Q: What surface does this binder cover on its target, the ketohydroxyglutarate aldolase from Micrococcaceae?

A: A set of beta strands, with neighbouring helical segments and a loop. Every structure and binding effect here comes from computation, and none from measurement.

Q: The target sequence is: MDETRGTTPAQSVTFIVTLQEHYLGRVQEVTEGLEAAGLTIDKVLGTLGQVVGHGDDSGRARMAGVLGVESVVAERRFGIAPPDSGIQ

The starting minibinder, 64 residues long, is: SNPEEEKEAREVARYGEISLRRIKRRAKAGDGKAARGFKRTLKKIRKVAEKYPEFFPGFEEIVQ

Each variant is compared with the parent, the best design so far. Is binding enhanced by glutamate 8 to aspartate, in the binder's first helix?

A: No, predicted binding is diminished. Aspartate keeps the charge on a shorter side chain and suits helices less well, but neither design has a reliable pose, so no contact explains the drop.

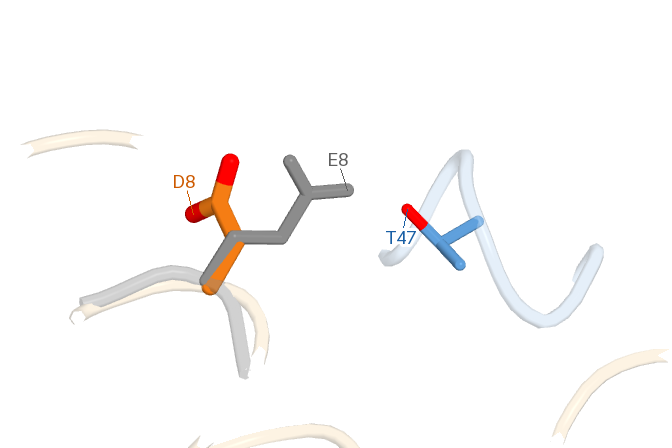
Glutamate 8 to aspartate near target Thr47, with the old side chain gray, the new one orange and target residues blue. Dashes in these pictures mark polar contacts in a single prediction; some don't hold up in repeat predictions, and the text doesn't count them.

Q: Does glutamate 8 to tyrosine hurt or help?

A: It hurts, by prediction. The placement stays uncertain. With both a shorter acid and a neutral ring falling behind, the position may prefer glutamate's combination of reach and charge.

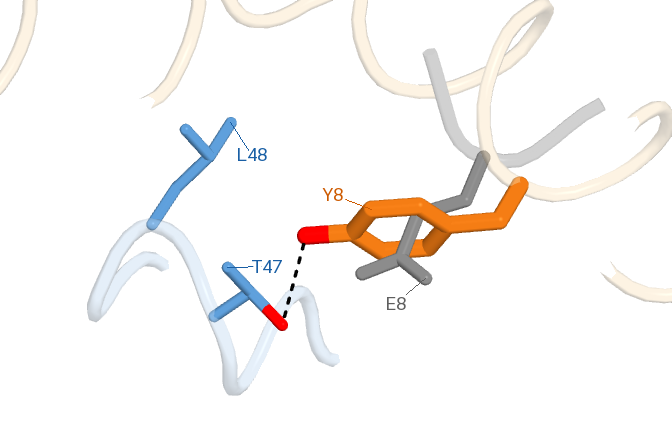
Glutamate 8 to tyrosine, with target Thr47 and Leu48.

Q: Does glutamate 11 to tryptophan, a turn further along, make the binder stickier?

A: No, it is modelled as about equally sticky. A large ring offers more surface to bury, yet the binder still finds no dependable position.

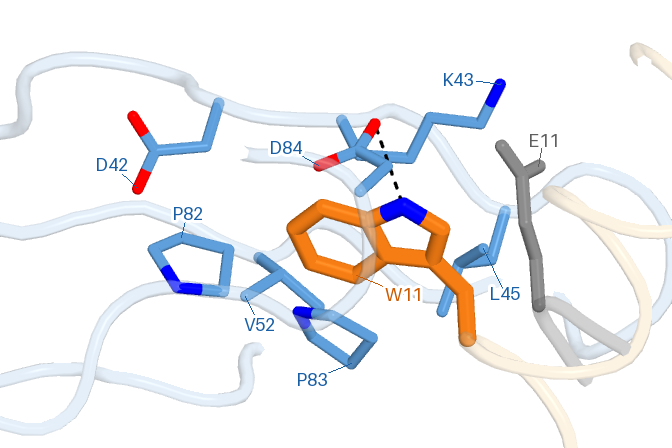
Glutamate 11 to tryptophan, with target Lys43, Leu45 and Val52.

Q: Is arginine 26 to glutamate, late in the first helix, likely to be harmful?

A: No, it is predicted to be neutral. The pose is unresolved with either charge, and the starting design remains the parent.

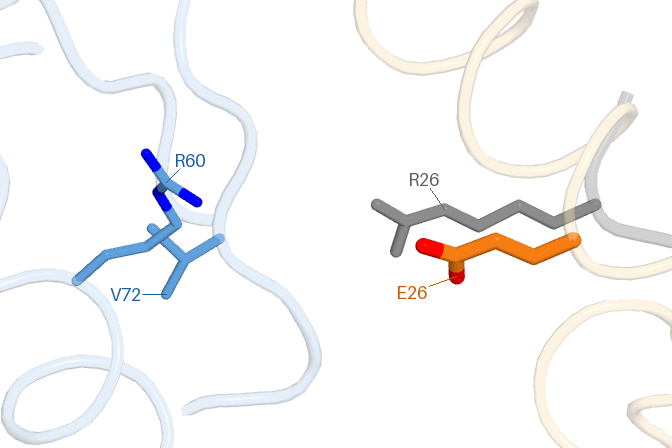
Arginine 26 to glutamate, with target Arg60 and Val72.

Q: Would you expect arginine 22 to glutamate, one turn earlier, to destabilise the complex?

A: No, the complex is predicted to be greatly stabilised. The binder now takes a well-defined pose, with Glu22 against target Val73. Glu22 forms no salt bridge with the target, so the benefit may be indirect: an acid could ease repulsion among the binder's own Arg21, Arg25 and Arg26 and steady the helix. This variant becomes the parent.

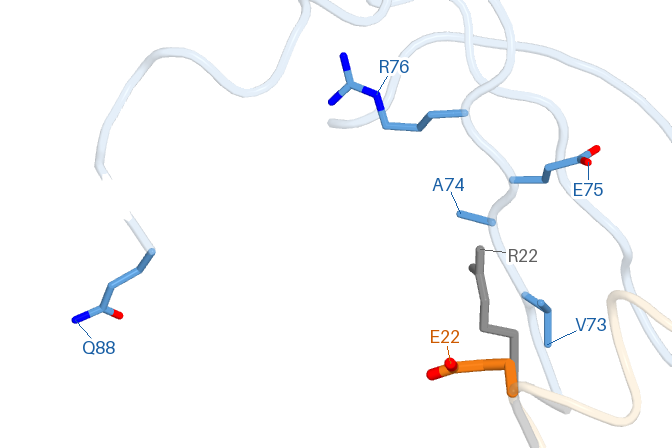
Arginine 22 to glutamate, with target Val73, Ala74, Glu75 and Arg76.

Q: Is binding enhanced by isoleucine 18 to arginine, in the middle of that helix?

A: No, it is sharply diminished in the prediction. Ile18 lies against target Ile16 and Glu75, and with arginine the pose becomes uncertain. Although arginine could in principle pair with Glu75, a compact hydrocarbon beside Ile16 seems to matter more.

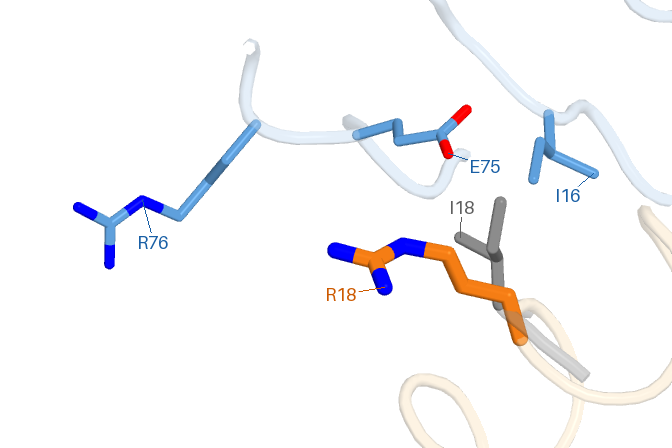
Isoleucine 18 to arginine, with target Ile16, Glu75 and Arg76.

Q: Does glutamate 22 to threonine hurt or help?

A: It hurts predicted binding badly. Threonine still touches target Val73. Elsewhere, binder Ile23 gains contact with Val73 and binder Lys44 hydrogen bonds to the backbone of target Leu48, but binder Arg14 loses its salt bridge to target Glu75, while also moving away from target Arg77. Removing arginine from position 22 is apparently not enough; glutamate's charge or its stronger helix preference may count too.

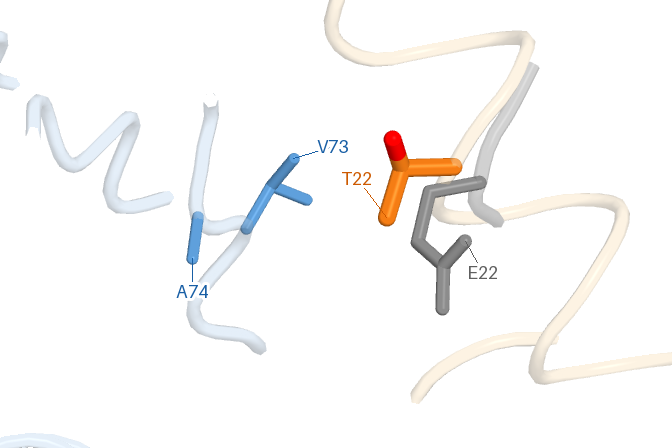
Glutamate 22 to threonine, with target Val73 and Ala74.

Q: Does lysine 44 to arginine, in the second helix, make the binder stickier?

A: No, it is computed to be less sticky. Lysine forms a salt bridge with target Glu21 and rests on target Leu48. Arginine keeps both, reaches target Leu24 and hydrogen bonds to the Leu48 backbone. These added contacts leave the loss unexplained, and Lys44 stays.

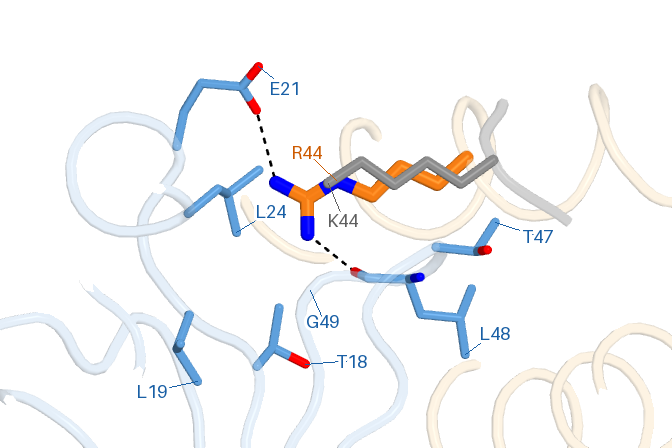
Lysine 44 to arginine, with target Glu21, Leu24 and Leu48.

Q: Is it likely to be harmful to combine serine 19 to glutamine, in the first helix, with arginine 36 to lysine, in the second?

A: Yes, it is predicted to be very harmful. In the parent, Ser19 touches target Ile16 and hydrogen bonds to target Gln50, while Arg36 has no lasting target contact. The variant has no reliable pose. Crowding by the longer glutamine is plausible, though the two mutations are not separated.

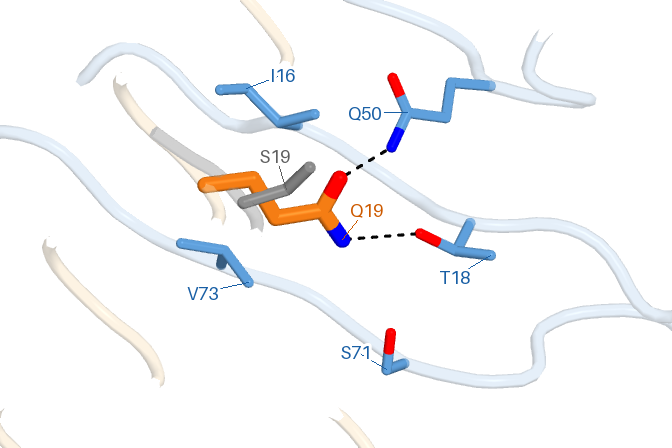
Serine 19 to glutamine, with target Ile16, Thr18 and Gln50.

Q: Would you expect tyrosine 15 to leucine together with serine 19 to glutamate to destabilise the complex?

A: Yes, strong destabilisation is expected. Tyr15, in the first helix, spans target Ile16, Lys43, Leu45 and Val52 on the strands. Leucine offers less surface for that patch, and glutamate puts bulk and charge where serine meets target Gln50. Either could be why the binder no longer settles into place.

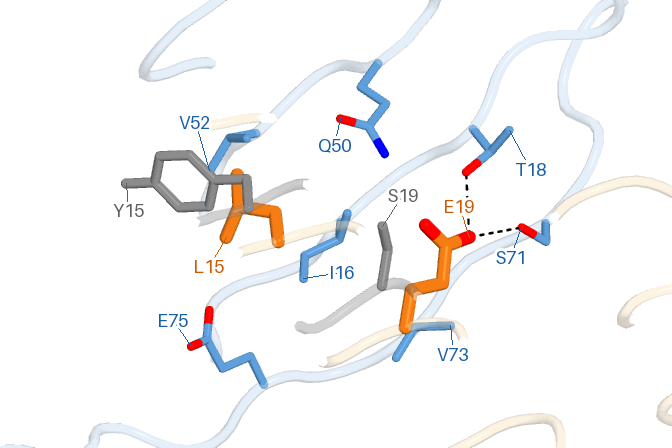
Tyrosine 15 to leucine and serine 19 to glutamate, with target Ile16, Gln50 and Val52.

Q: Is binding enhanced by glycine 37 to leucine, in the second helix, plus glycine 58 to arginine, in a loop?

A: Yes, predicted binding is greatly enhanced. Gly37 only grazes target Glu70, whereas leucine packs against it. Position 58 makes no persistent target contact either way. Binder Arg26 also gains a hydrogen bond to target Ser71, and binder Arg14 is no longer close to the like charge of target Arg77. Leucine may fill a gap and stiffen the helix, but the credit belongs to the pair, and both mutations pass into the new parent.

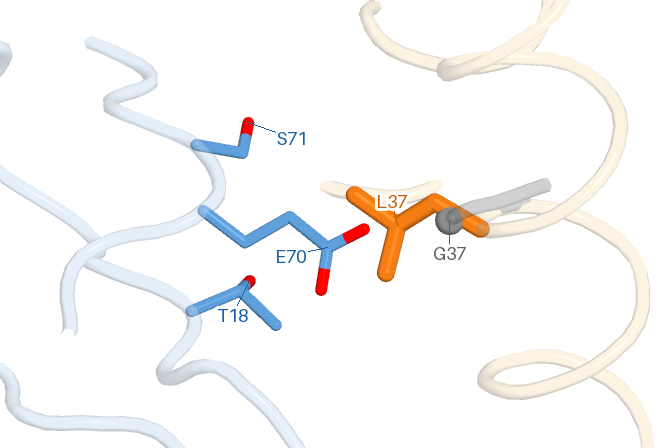
Glycine 37 to leucine, with target Thr18, Glu70 and Ser71.

Q: Does tyrosine 15 to phenylalanine hurt or help?

A: Neither, according to the prediction. Phenylalanine covers the same target residues, Ile16, Lys43, Leu45 and Val52, suggesting that the ring does the work and the hydroxyl adds little. The parent keeps tyrosine.

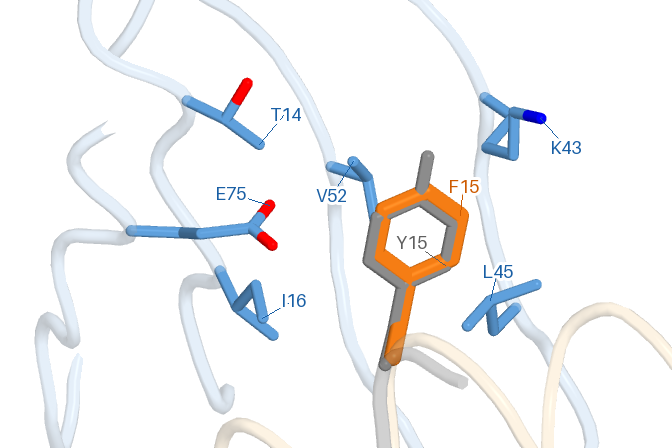
Tyrosine 15 to phenylalanine, with target Ile16, Lys43, Leu45 and Val52.

Q: Does tyrosine 15 to aspartate make the binder stickier?

A: No, it is modelled as far less sticky. The binder shifts, and aspartate touches target Leu45 and Leu48 and hydrogen bonds to target Thr47. Binder Glu11 loses its packing against target Lys43, Arg14 its salt bridge to target Glu75, and Arg26 its hydrogen bond to target Ser71. A small charged group probably cannot hold the largely nonpolar patch that the ring covers.

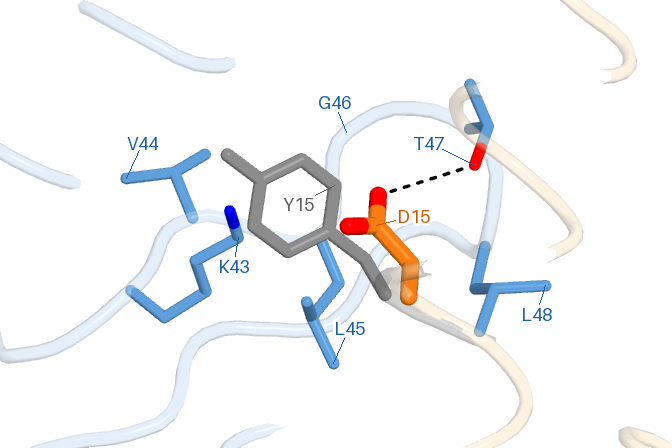
Tyrosine 15 to aspartate, with the old binder laid onto the new pose beside target Leu45, Thr47 and Leu48.

Q: Is isoleucine 23 to phenylalanine, in the first helix, likely to be harmful?

A: No, it is predicted to be beneficial. Isoleucine scarcely reaches target Ser71 and Val73, while phenylalanine lies against both, probably because the larger ring spans the gap to that strand. Binder Lys33 gains a hydrogen bond to the backbone of target Glu70, although binder Ser19 loses contact with target Ile16. Phe23 is carried forward.

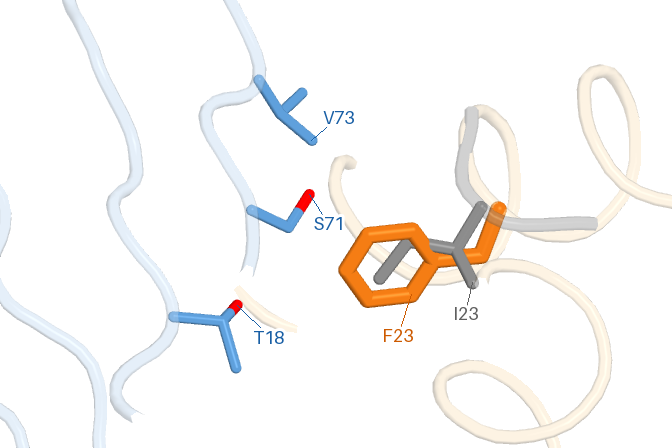
Isoleucine 23 to phenylalanine, with target Thr18, Ser71 and Val73.

Q: Would you expect glutamate 11 to methionine to destabilise the complex?

A: No, computed stability stays about the same. Glutamate both touches target Lys43 and forms a salt bridge with it. Methionine gives up the bridge but contacts Lys43 and target Leu45, which looks like an even trade. Glu11 stays.

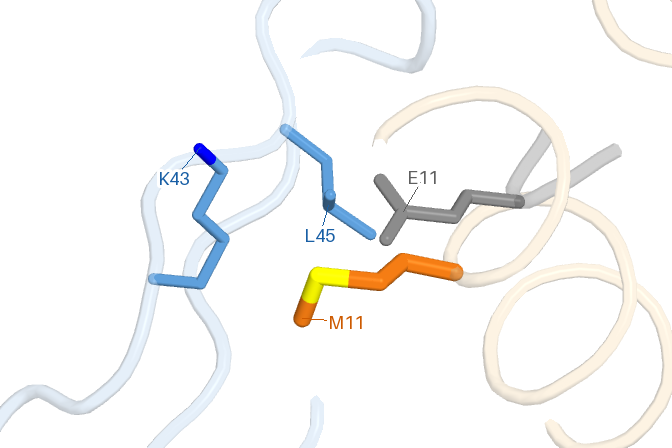
Glutamate 11 to methionine, with target Lys43 and Leu45.

Q: Is binding enhanced by isoleucine 18 to valine?

A: No, predicted binding is essentially unaltered. Valine is one carbon smaller but still meets target Ile16 and Glu75, so a branched hydrocarbon seems sufficient. The parent retains isoleucine.

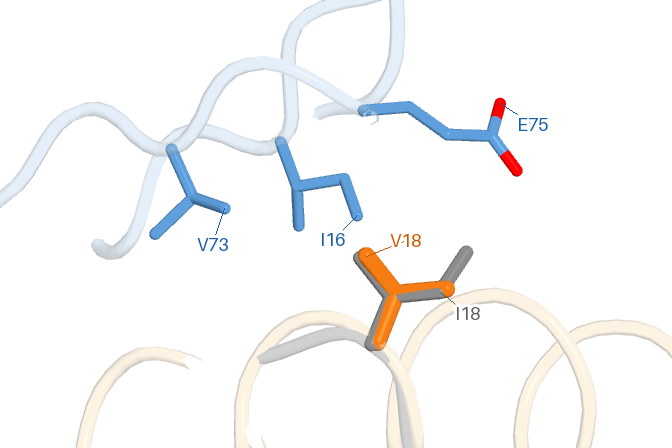
Isoleucine 18 to valine, with target Ile16, Val73 and Glu75.

Q: Does arginine 26 to methionine, combined with leucine 37 to histidine, hurt or help?

A: It hurts modelled binding severely. Despite lying near target Arg60, Arg26 hydrogen bonds to target Ser71 and the backbone of target Val72; methionine keeps no regular contact. Histidine still touches target Glu70. Binder Ser19 regains target Ile16, but Phe23 loses target Ser71, Lys33 its bond to the Glu70 backbone, and Arg40 its packing against target Glu21. Losing arginine's hydrogen bonds may loosen this region, though histidine could share the blame.

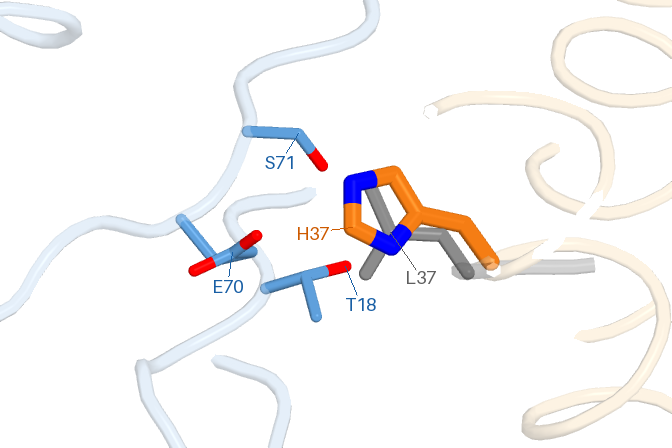
Leucine 37 to histidine, with target Thr18, Glu70 and Ser71.

Q: Which design ranks highest overall?

A: The one carrying arginine 22 to glutamate, isoleucine 23 to phenylalanine, glycine 37 to leucine and glycine 58 to arginine. It has a well-defined modelled interface and is predicted to bind far better than the start.

Its sequence is: SNPEEEKEAREVARYGEISLREFKRRAKAGDGKAARLFKRTLKKIRKVAEKYPEFFPRFEEIVQ

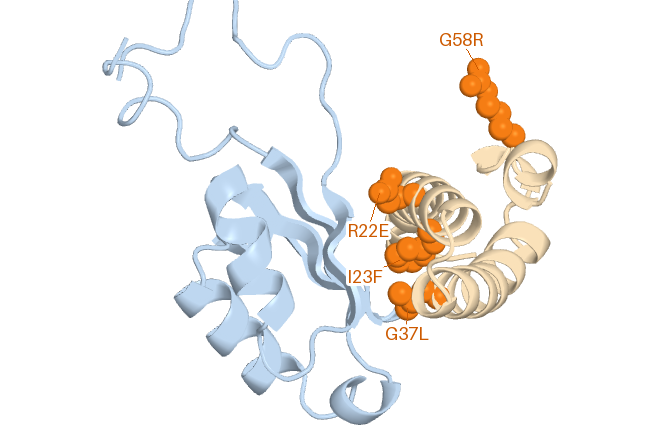
The whole final complex, with the target pale blue, the binder pale orange and side chains that differ from the start as orange spheres.

Q: What does this target want from a binder?

A: The predictions favor a first helix that lays nonpolar side chains across the strands: tyrosine or phenylalanine at 15 over target Ile16, Leu45 and Val52, isoleucine or valine at 18, and phenylalanine at 23 against target Ser71 and Val73. Among these they favor glutamate at 22, and the best design keeps hydrogen bonds from Glu8 to target Thr47, Ser19 to target Gln50 and Arg26 to target Ser71 and Val72. Position 11 accepts glutamate or methionine.

On the second helix, Arg40 and Lys44 pair with target Glu21, Arg40 also with target Glu70, and Ile45 rests on target Leu48. Leucine at 37 is favored, with the caveat that it arrives alongside Arg58.

The predictions disfavor aspartate at 15, arginine at 18 or 44, arginine or threonine at 22, and aspartate or tyrosine at 8. Enlarging Ser19 or replacing Arg26 in the settled interface also looks risky, though that evidence comes only from paired mutations.